# Tuning a helical minibinder against a HEAT repeat protein

Our target is a HEAT repeat domain-containing protein from Pseudomonadota, and we may be looking at just one domain of it.

Target sequence: MYNKFDTCISDFSHESEPGDYWYDCAILESTKILKQFDNNDWDLLLKQLNSKPVFWQKRLVECLDDLHNPYELEIILDLINTDDDDLFITCVDSLRFLNLSSLDNLKKDWLLSKIETLLGKASPPVKRILEGLIVKIN

The site is mostly helical. It includes an acidic stretch around Asp65 and Asp93, the aromatic ring of Phe97, and a nonpolar patch at Pro125 and Val126, with Arg128 alongside. Our 68-residue binder meets it with two helices.

Starting binder: PSPRELRAQALRSEYAQQIKTLSKRAIRLANQLEAAPPGEVEYRAGLRTGIEEIFAVIEQLERMRAGP

Structure prediction before any mutation:
Amino acid sequence: MYNKFDTCISDFSHESEPGDYWYDCAILESTKILKQFDNNDWDLLLKQLNSKPVFWQKRLVECLDDLHNPYELEIILDLINTDDDDLFITCVDSLRFLNLSSLDNLKKDWLLSKIETLLGKASPPVKRILEGLIVKIN
Amino acid sequence: PSPRELRAQALRSEYAQQIKTLSKRAIRLANQLEAAPPGEVEYRAGLRTGIEEIFAVIEQLERMRAGP
């Protein structure tokens, strides 16, 4: 299943804004493939995750939709360490809906500090996302 | 968990997915607004109205997700 997923999202990984077809149609197919992953598929994804382009990583995080598995949170917490502000915001948008009881205080403090650096320049919808995580952490 | 609790969890997840989708659309409109020439007054006003309409729907979904 991993190779099928990789093929599907790679078509939409050439740019930051993949367009309406991705958000309305292709993301649904990609998410269905992701829900069919076994442990070998997840292990392969994790092994290759940090070698993938940042736009591929964005498409992956956009497909993570409350899977109720440990891989979802692990992937998001790995990618959120990025220097790419768009990927960081994408990670926060997913993270704000997940159970964060396993997050230690050092990681929470790091997230709050990074969010504060972005709030001043954030557009209104980005600001809502960032503030959503602040409320959840506090 | 009871069938009632499972239905409630499923609804909360569905609302969260809708909120994320609408948030991404609002971000796309905000990016278009930032890139739009300042002289495109009617175009820019339409983008701002679209963002405000999305926020209203998101707020309604957040209320529904939180429950009564």

Nothing here is measured in a lab: every structure and every outcome is a computed prediction. Each round makes a pair of substitutions in the parent sequence, meaning the best binder so far.

## The proline patch and its surroundings

We begin with Gln17 to His and Ile27 to Leu. Put these into the binder, and the target is predicted to find it a far looser partner. In the parent, the first helix rests Gln17 against the target's Asp65, and Ile27 against its Pro125 and Val126. The variant has no reliable placement, so we have no new contacts to read. Leucine branches farther from the backbone than isoleucine and may fit the patch less well, though the histidine could also be responsible.

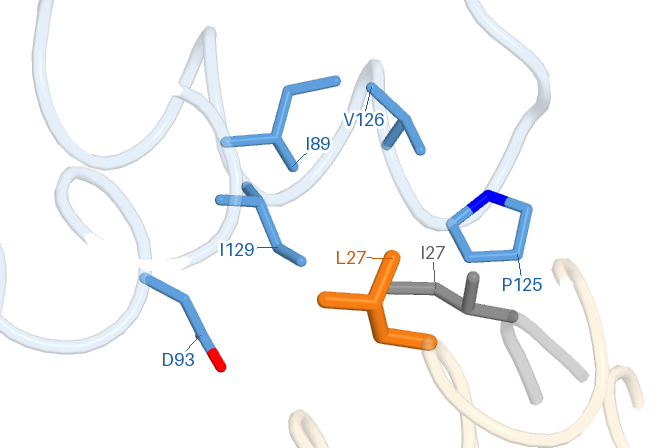
Ile27 to Leu near the target's Pro125, Val126 and Ile129, with the old side chain gray, the new one orange and target residues blue. Only one of the repeated predictions is pictured each time, with dashes for its possible hydrogen bonds; only those that persist from model to model count as bonds in the text.

The binder bearing Ser13 to Asn and Ile27 to Tyr falls far below the parent sequence in predicted binding. Ser13 normally hydrogen-bonds to the target's Asp66, but again the complex cannot be placed with confidence. Both rounds replace the binder's Ile27, which hints that the proline patch is particular about shape.

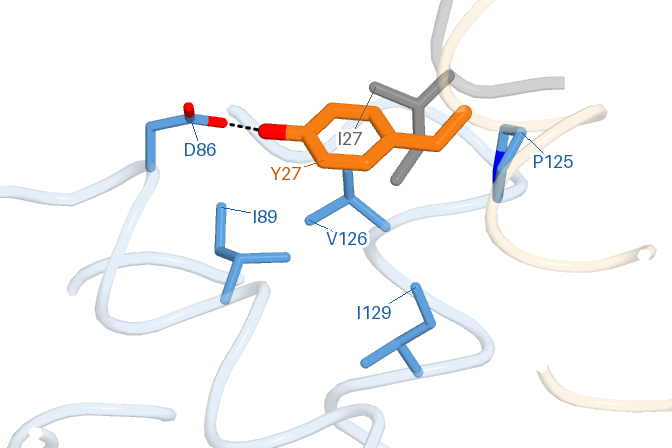
Ile27 to Tyr near the target's Ile89, Pro125 and Val126.

Let's talk about Phe55 to Val and Arg65 to Met, both on the second helix. Together they hurt predicted binding. Phe55 covers the target's Pro124, Pro125 and Arg128, whereas valine only grazes the arginine. Methionine keeps the contact Arg65 makes with the target's Phe97, but lacks its charge. The uncovered prolines are a plausible cost.

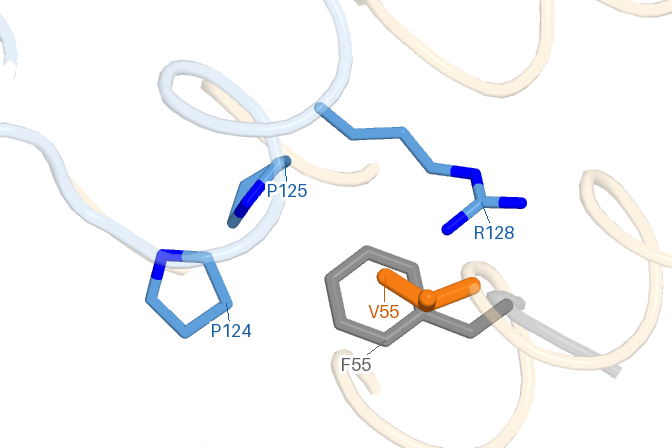
Phe55 to Val beside the target's Pro124, Pro125 and Arg128.

## The acidic stretch and its flanks

Next is Ala16 to Gly with Lys20 to Glu, and the computed verdict is a badly impaired binder. Both original residues touch the target's Phe97, and Lys20 also lies against its Asp93 and hydrogen-bonds to its Leu64 backbone. No trustworthy arrangement emerges for the variant. Glycine tends to loosen a helix, and glutamate brings negative charge into acidic surroundings, so either could be the cause.

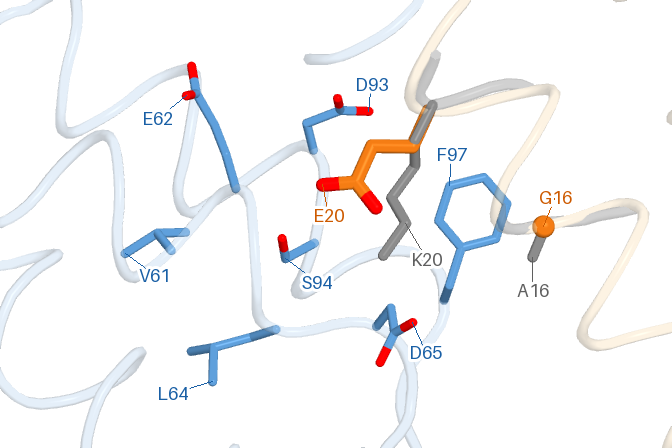
Lys20 to Glu and Ala16 to Gly, laid onto the parent's pose, near the target's Leu64, Asp65, Asp93 and Phe97.

With Gln17 to Tyr and Ala26 to Tyr, the modelled interaction loses a great deal of strength against the parent sequence. The tyrosines keep the old partners, the target's Asp65 and Pro125 respectively. Elsewhere, the binder gains salt bridges but loses the hydrogen bonds from Ser13 and Lys20. Perhaps the larger rings nudge the helix out of its seat.

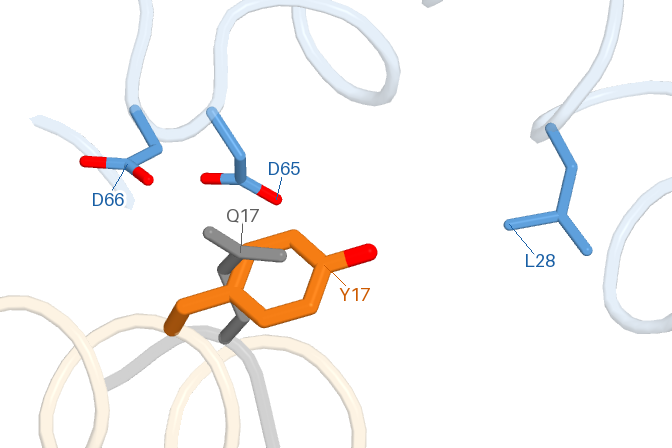
Gln17 to Tyr near the target's Leu28, Asp65 and Asp66.

The variant with Lys20 to Leu and Arg25 to His is expected to bind far more weakly than the parent. Leucine still touches the target's Asp93 and Phe97, but its side chain cannot donate a hydrogen bond. Histidine, shorter than arginine and mostly neutral, gives up the salt bridge to the target's Asp24 and finds no lasting replacement.

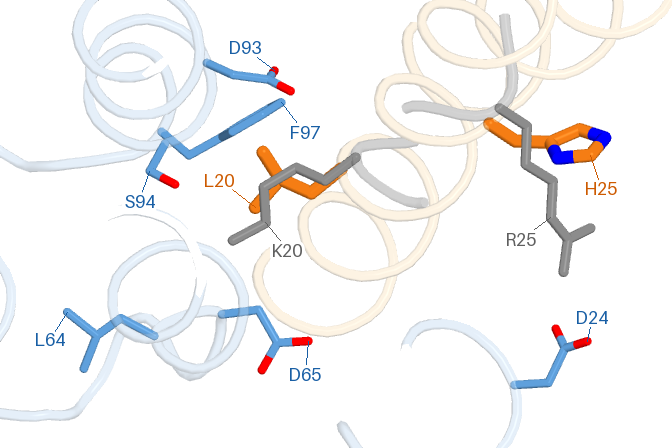
Lys20 to Leu and Arg25 to His, with the target's Asp24, Leu64, Asp93 and Phe97.

If we introduce Lys20 to Ile and Ala30 to Asp, the target is predicted to hold the binder about as well as before. Isoleucine keeps the packing against the target's Asp93 and Phe97 and drops the bond to Leu64, just as leucine does. Aspartate, like alanine, touches the target's Pro125. So that hydrogen bond appears dispensable here, which casts suspicion on the loss of Arg25 in the previous round.

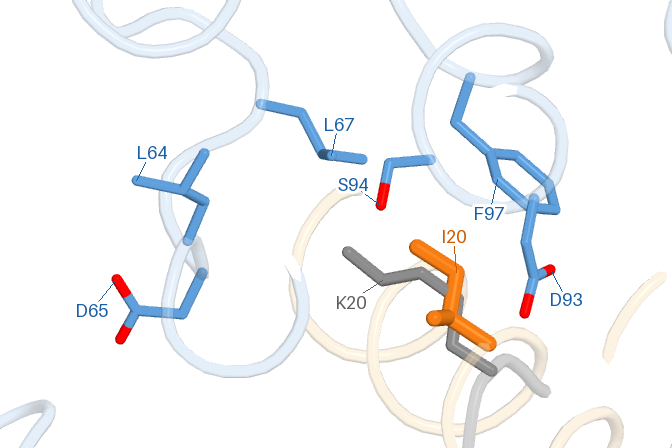
Lys20 to Ile near the target's Leu64, Asp93 and Phe97.

## Across both helices

The binder carrying Lys24 to Leu and Phe55 to Val underperforms the parent sequence in the prediction. Lys24 forms a salt bridge with the target's Asp93 and lies against its Tyr23 and Glu62; leucine retains only Glu62. Valine again hardly reaches the target's Arg128. That this recurs supports the idea that position 55 needs a broad ring.

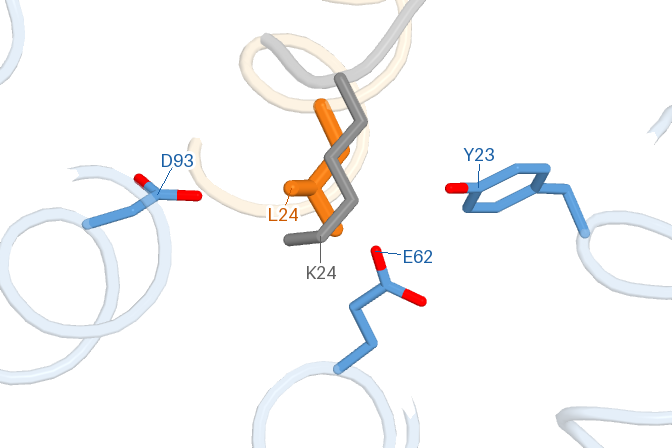
Lys24 to Leu among the target's Tyr23, Glu62 and Asp93.

Now consider Ala16 to Lys and Phe55 to Tyr. This pair sharply reduces predicted binding. Lysine keeps alanine's contact with the target's Phe97 and adds salt bridges to Asp65 and Asp66. Tyrosine leaves the target's Pro124 but hydrogen-bonds to the Pro125 backbone. That sounds attractive, yet the binder's Gln17, Lys20 and Ser23 all lose some packing, so the new bonds may come at the expense of overall fit.

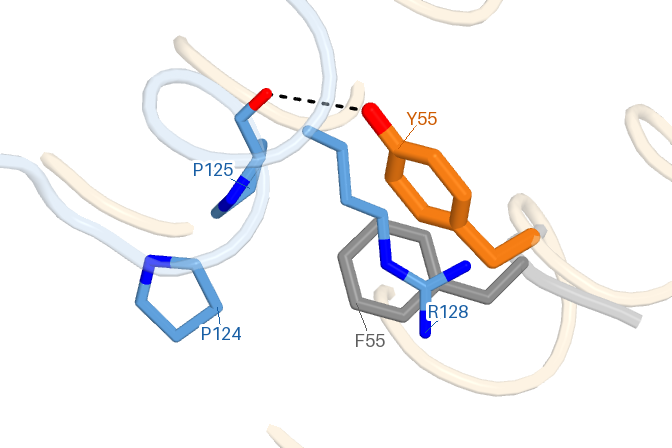
Phe55 to Tyr beside the target's Pro124, Pro125 and Arg128.

For Ile19 to Phe with Lys20 to Ile, the computed verdict is a much poorer binder. Both parent residues touch the target's Phe97, and the variant finds no dependable position. Since isoleucine at 20 is tolerated in an earlier round, the likelier cause is the new phenylalanine, which may crowd the target's ring.

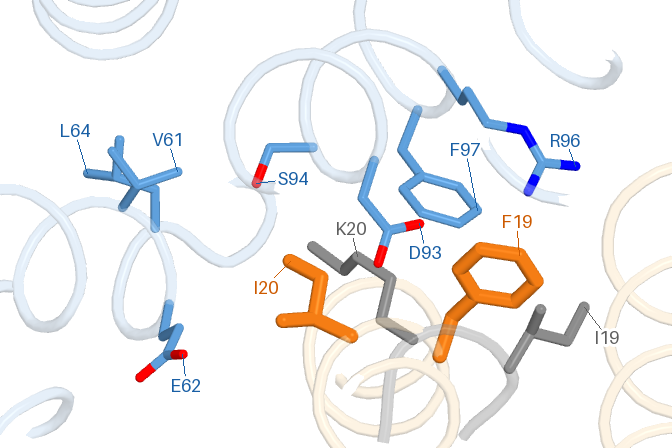
Lys20 to Ile and Ile19 to Phe near the target's Asp93, Arg96 and Phe97.

Under Ala26 to Glu and Arg65 to Ile, the interaction is predicted to weaken greatly. Glutamate stays on the target's Pro125 and adds a salt bridge to Arg128, while isoleucine lets go of its Phe97. Both larger residues tried at 26 accompany large drops, suggesting limited room, although neither is tested alone.

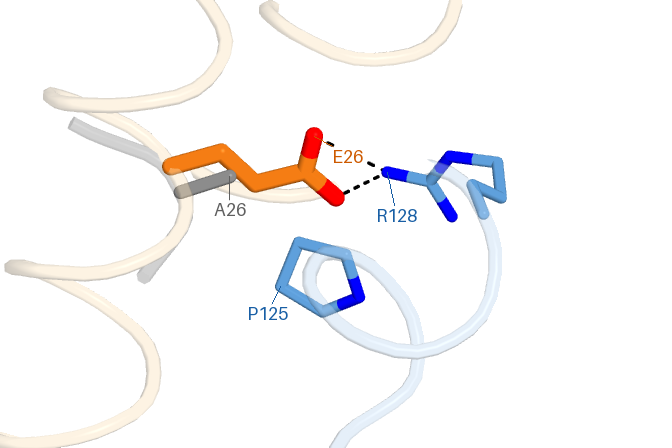
Ala26 to Glu beside the target's Pro125 and Arg128.

The variant with Gln9 to Met and Phe55 to Tyr is expected to bind on par with the parent sequence. Methionine settles against the target's His68, which glutamine only brushes, and tyrosine keeps Pro125 and Arg128. Tyrosine can apparently serve here, which points toward Lys16 as the trouble in the earlier pairing.

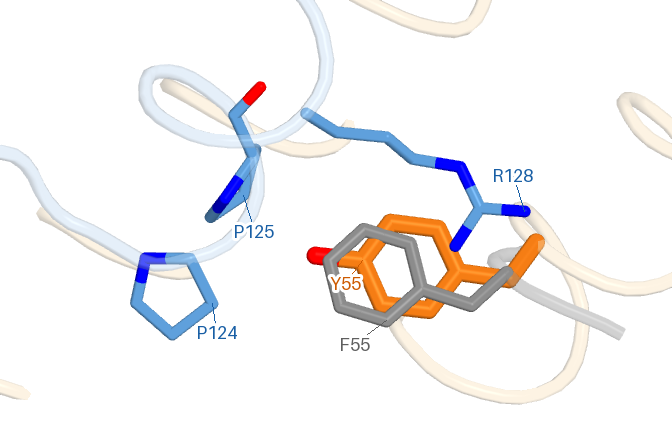
Phe55 to Tyr with the target's Pro124, Pro125 and Arg128.

Give the binder Ala16 to Met and Lys20 to Arg, and the target is predicted to find it a looser partner. Methionine extends beyond the target's Phe97 to Asp65 and Asp66. Arginine keeps the bond to its Leu64 backbone and adds bonds to Ser94 and the backbone of Val61 and Glu62, while Ser13 of the binder loses its hydrogen bond. The richer contacts don't explain the decline, though bulk at 16 is again a suspect.

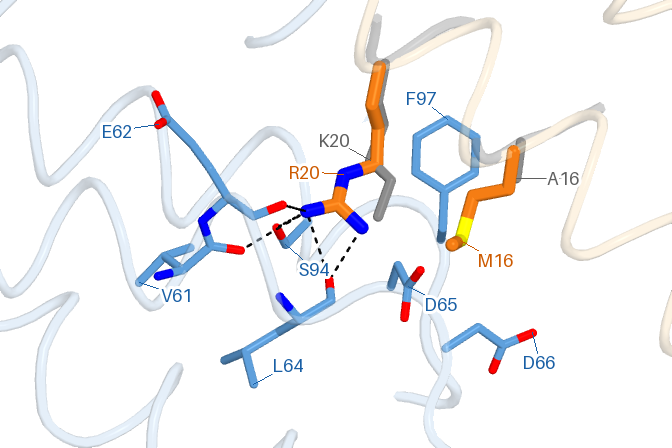
Lys20 to Arg and Ala16 to Met near the target's Val61, Glu62, Leu64, Ser94 and Phe97.

The binder with Arg25 to Glu and Ile27 to Leu trails the parent by a wide margin in predicted binding, and its position on the target is uncertain. Glutamate would face the target's Asp24 with a like charge, where arginine makes a salt bridge. Leucine repeats our first round's change at the proline patch. Both are plausible liabilities, and we cannot separate them.

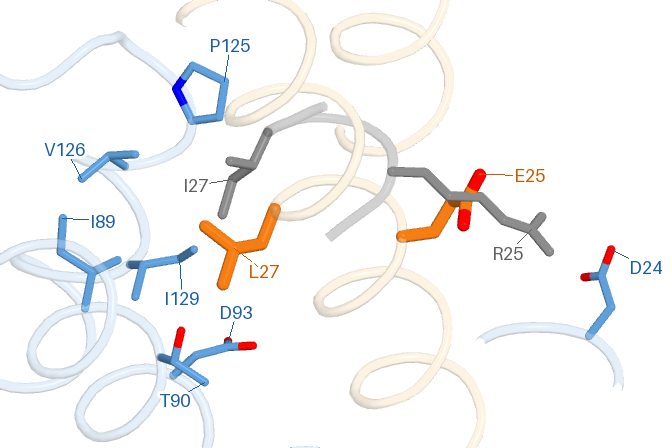
Ile27 to Leu and Arg25 to Glu, with the target's Asp24, Pro125 and Val126.

## Around Phe97 and along the first helix

Let's turn to Ala16 to Trp and Arg65 to Ala. They do heavy damage to predicted binding. Tryptophan touches the target's Phe97, as the original alanine does, while the shortened residue 65 no longer holds on to it. A big ring at 16 seems no replacement for the parent's arrangement around Phe97.

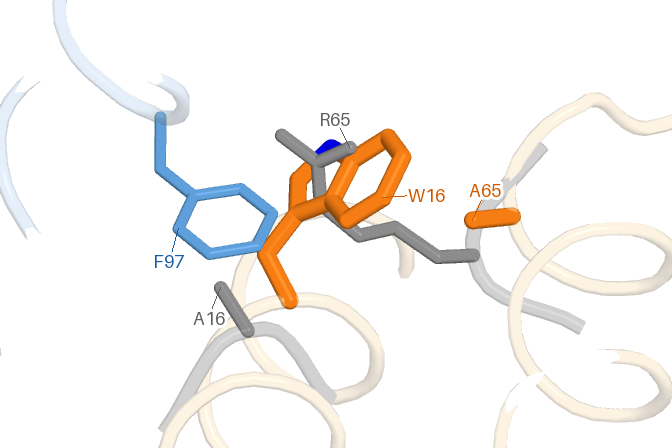
Ala16 to Trp and Arg65 to Ala around the target's Phe97.

For Ser23 to Lys with Arg65 to Glu, the prediction is a severely impaired binder. Serine hydrogen-bonds to the target's Arg96; lysine gains a salt bridge to Asp93 but puts positive charge close to that arginine. Glutamate trades the target's Phe97 for a salt bridge to Arg96, and the binder's Ile19 also comes off Phe97. Repulsion and lost packing may outweigh the new charge pairs.

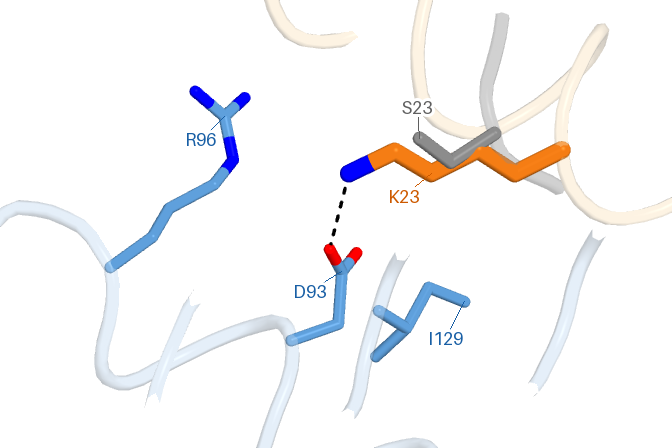
Ser23 to Lys among the target's Asp93, Arg96 and Ile129.

With Thr21 to Ile and Glu59 to Asp, the modelled interaction gains strength over the parent sequence. Threonine has no lasting contact, whereas isoleucine nestles against the target's Tyr23 and Ile27. Aspartate preserves glutamate's salt bridge to the target's Arg128. Hydrogen bonds also rearrange, much as in the Met9 and Tyr55 variant, so the new hydrophobic contact is the more tempting explanation, though it is not isolated. We carry both substitutions forward as the new parent.

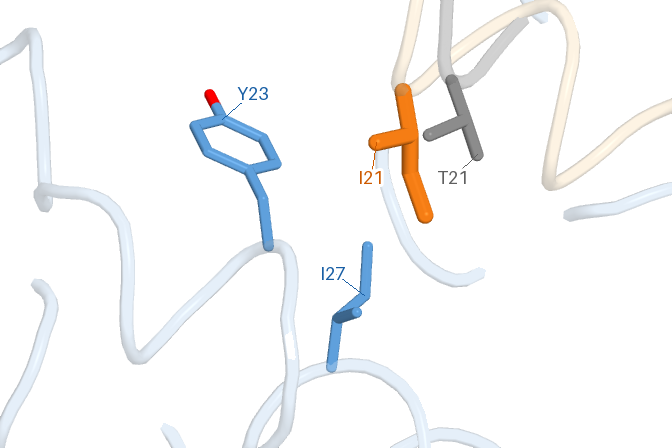
Thr21 to Ile beside the target's Tyr23 and Ile27.

Adding Gln9 to Arg and Ser23 to Asn gives a variant expected to bind more strongly than this new parent. Arginine lies against the target's His68, as glutamine by now does too. Asparagine keeps serine's contact with the target's Ile129, and also touches and hydrogen-bonds to Asp93. A neutral amide may suit this spot because it engages the acid without repelling the target's Arg96. Either substitution could contribute, and both are kept.

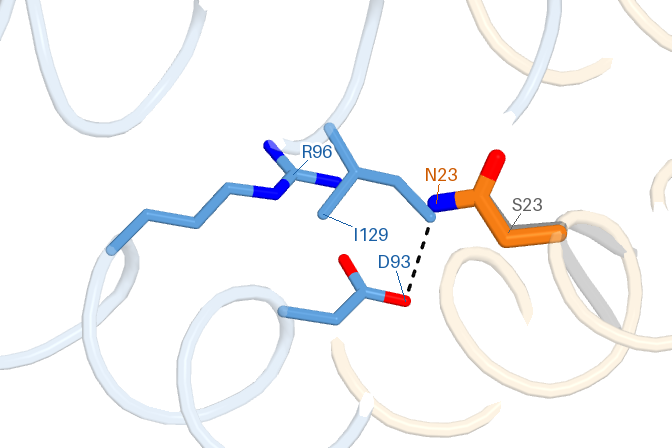
Ser23 to Asn among the target's Asp93, Arg96 and Ile129.

## What the target asks of a binder

The best design overall combines Gln9 to Arg, Thr21 to Ile, Ser23 to Asn and Glu59 to Asp. Its interface is confidently modelled, and its predicted binding is far better than at the start.

Final binder: PSPRELRARALRSEYAQQIKILNKRAIRLANQLEAAPPGEVEYRAGLRTGIEEIFAVIDQLERMRAGP

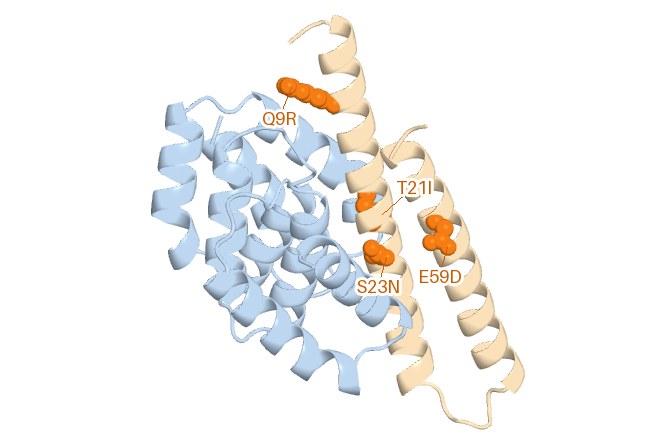
The whole final complex, with the target pale blue, the binder pale orange and the side chains that differ from the start as orange spheres.

Because the substitutions come in pairs, each preference is an inference. The predictions favor covering the target's nonpolar surfaces with well-matched shapes: the binder's Ile27 and an aromatic ring at 55 on the proline patch, Ile19 and Arg65 on Phe97, and a hydrophobic residue at 21 against the target's Tyr23 and Ile27. They favor keeping alanine at binder positions 16 and 26.

Around that packing, they favor the binder's Lys20, Lys24, Arg25 and Arg28 toward the acidic surface, although isoleucine can be tolerated at 20. A neutral hydrogen-bonding residue suits 23, an acid at 59 meets the target's Arg128, and Arg9 sits comfortably on its His68.

They disfavor bulk at binder positions 16, 19 and 26, replacing Ile27 or Arg65, shrinking 55, and putting acids at 20 or 25 or lysine at 23. Extra salt bridges and hydrogen bonds are no guarantee of a better prediction, so look first at whether the surrounding packing survives.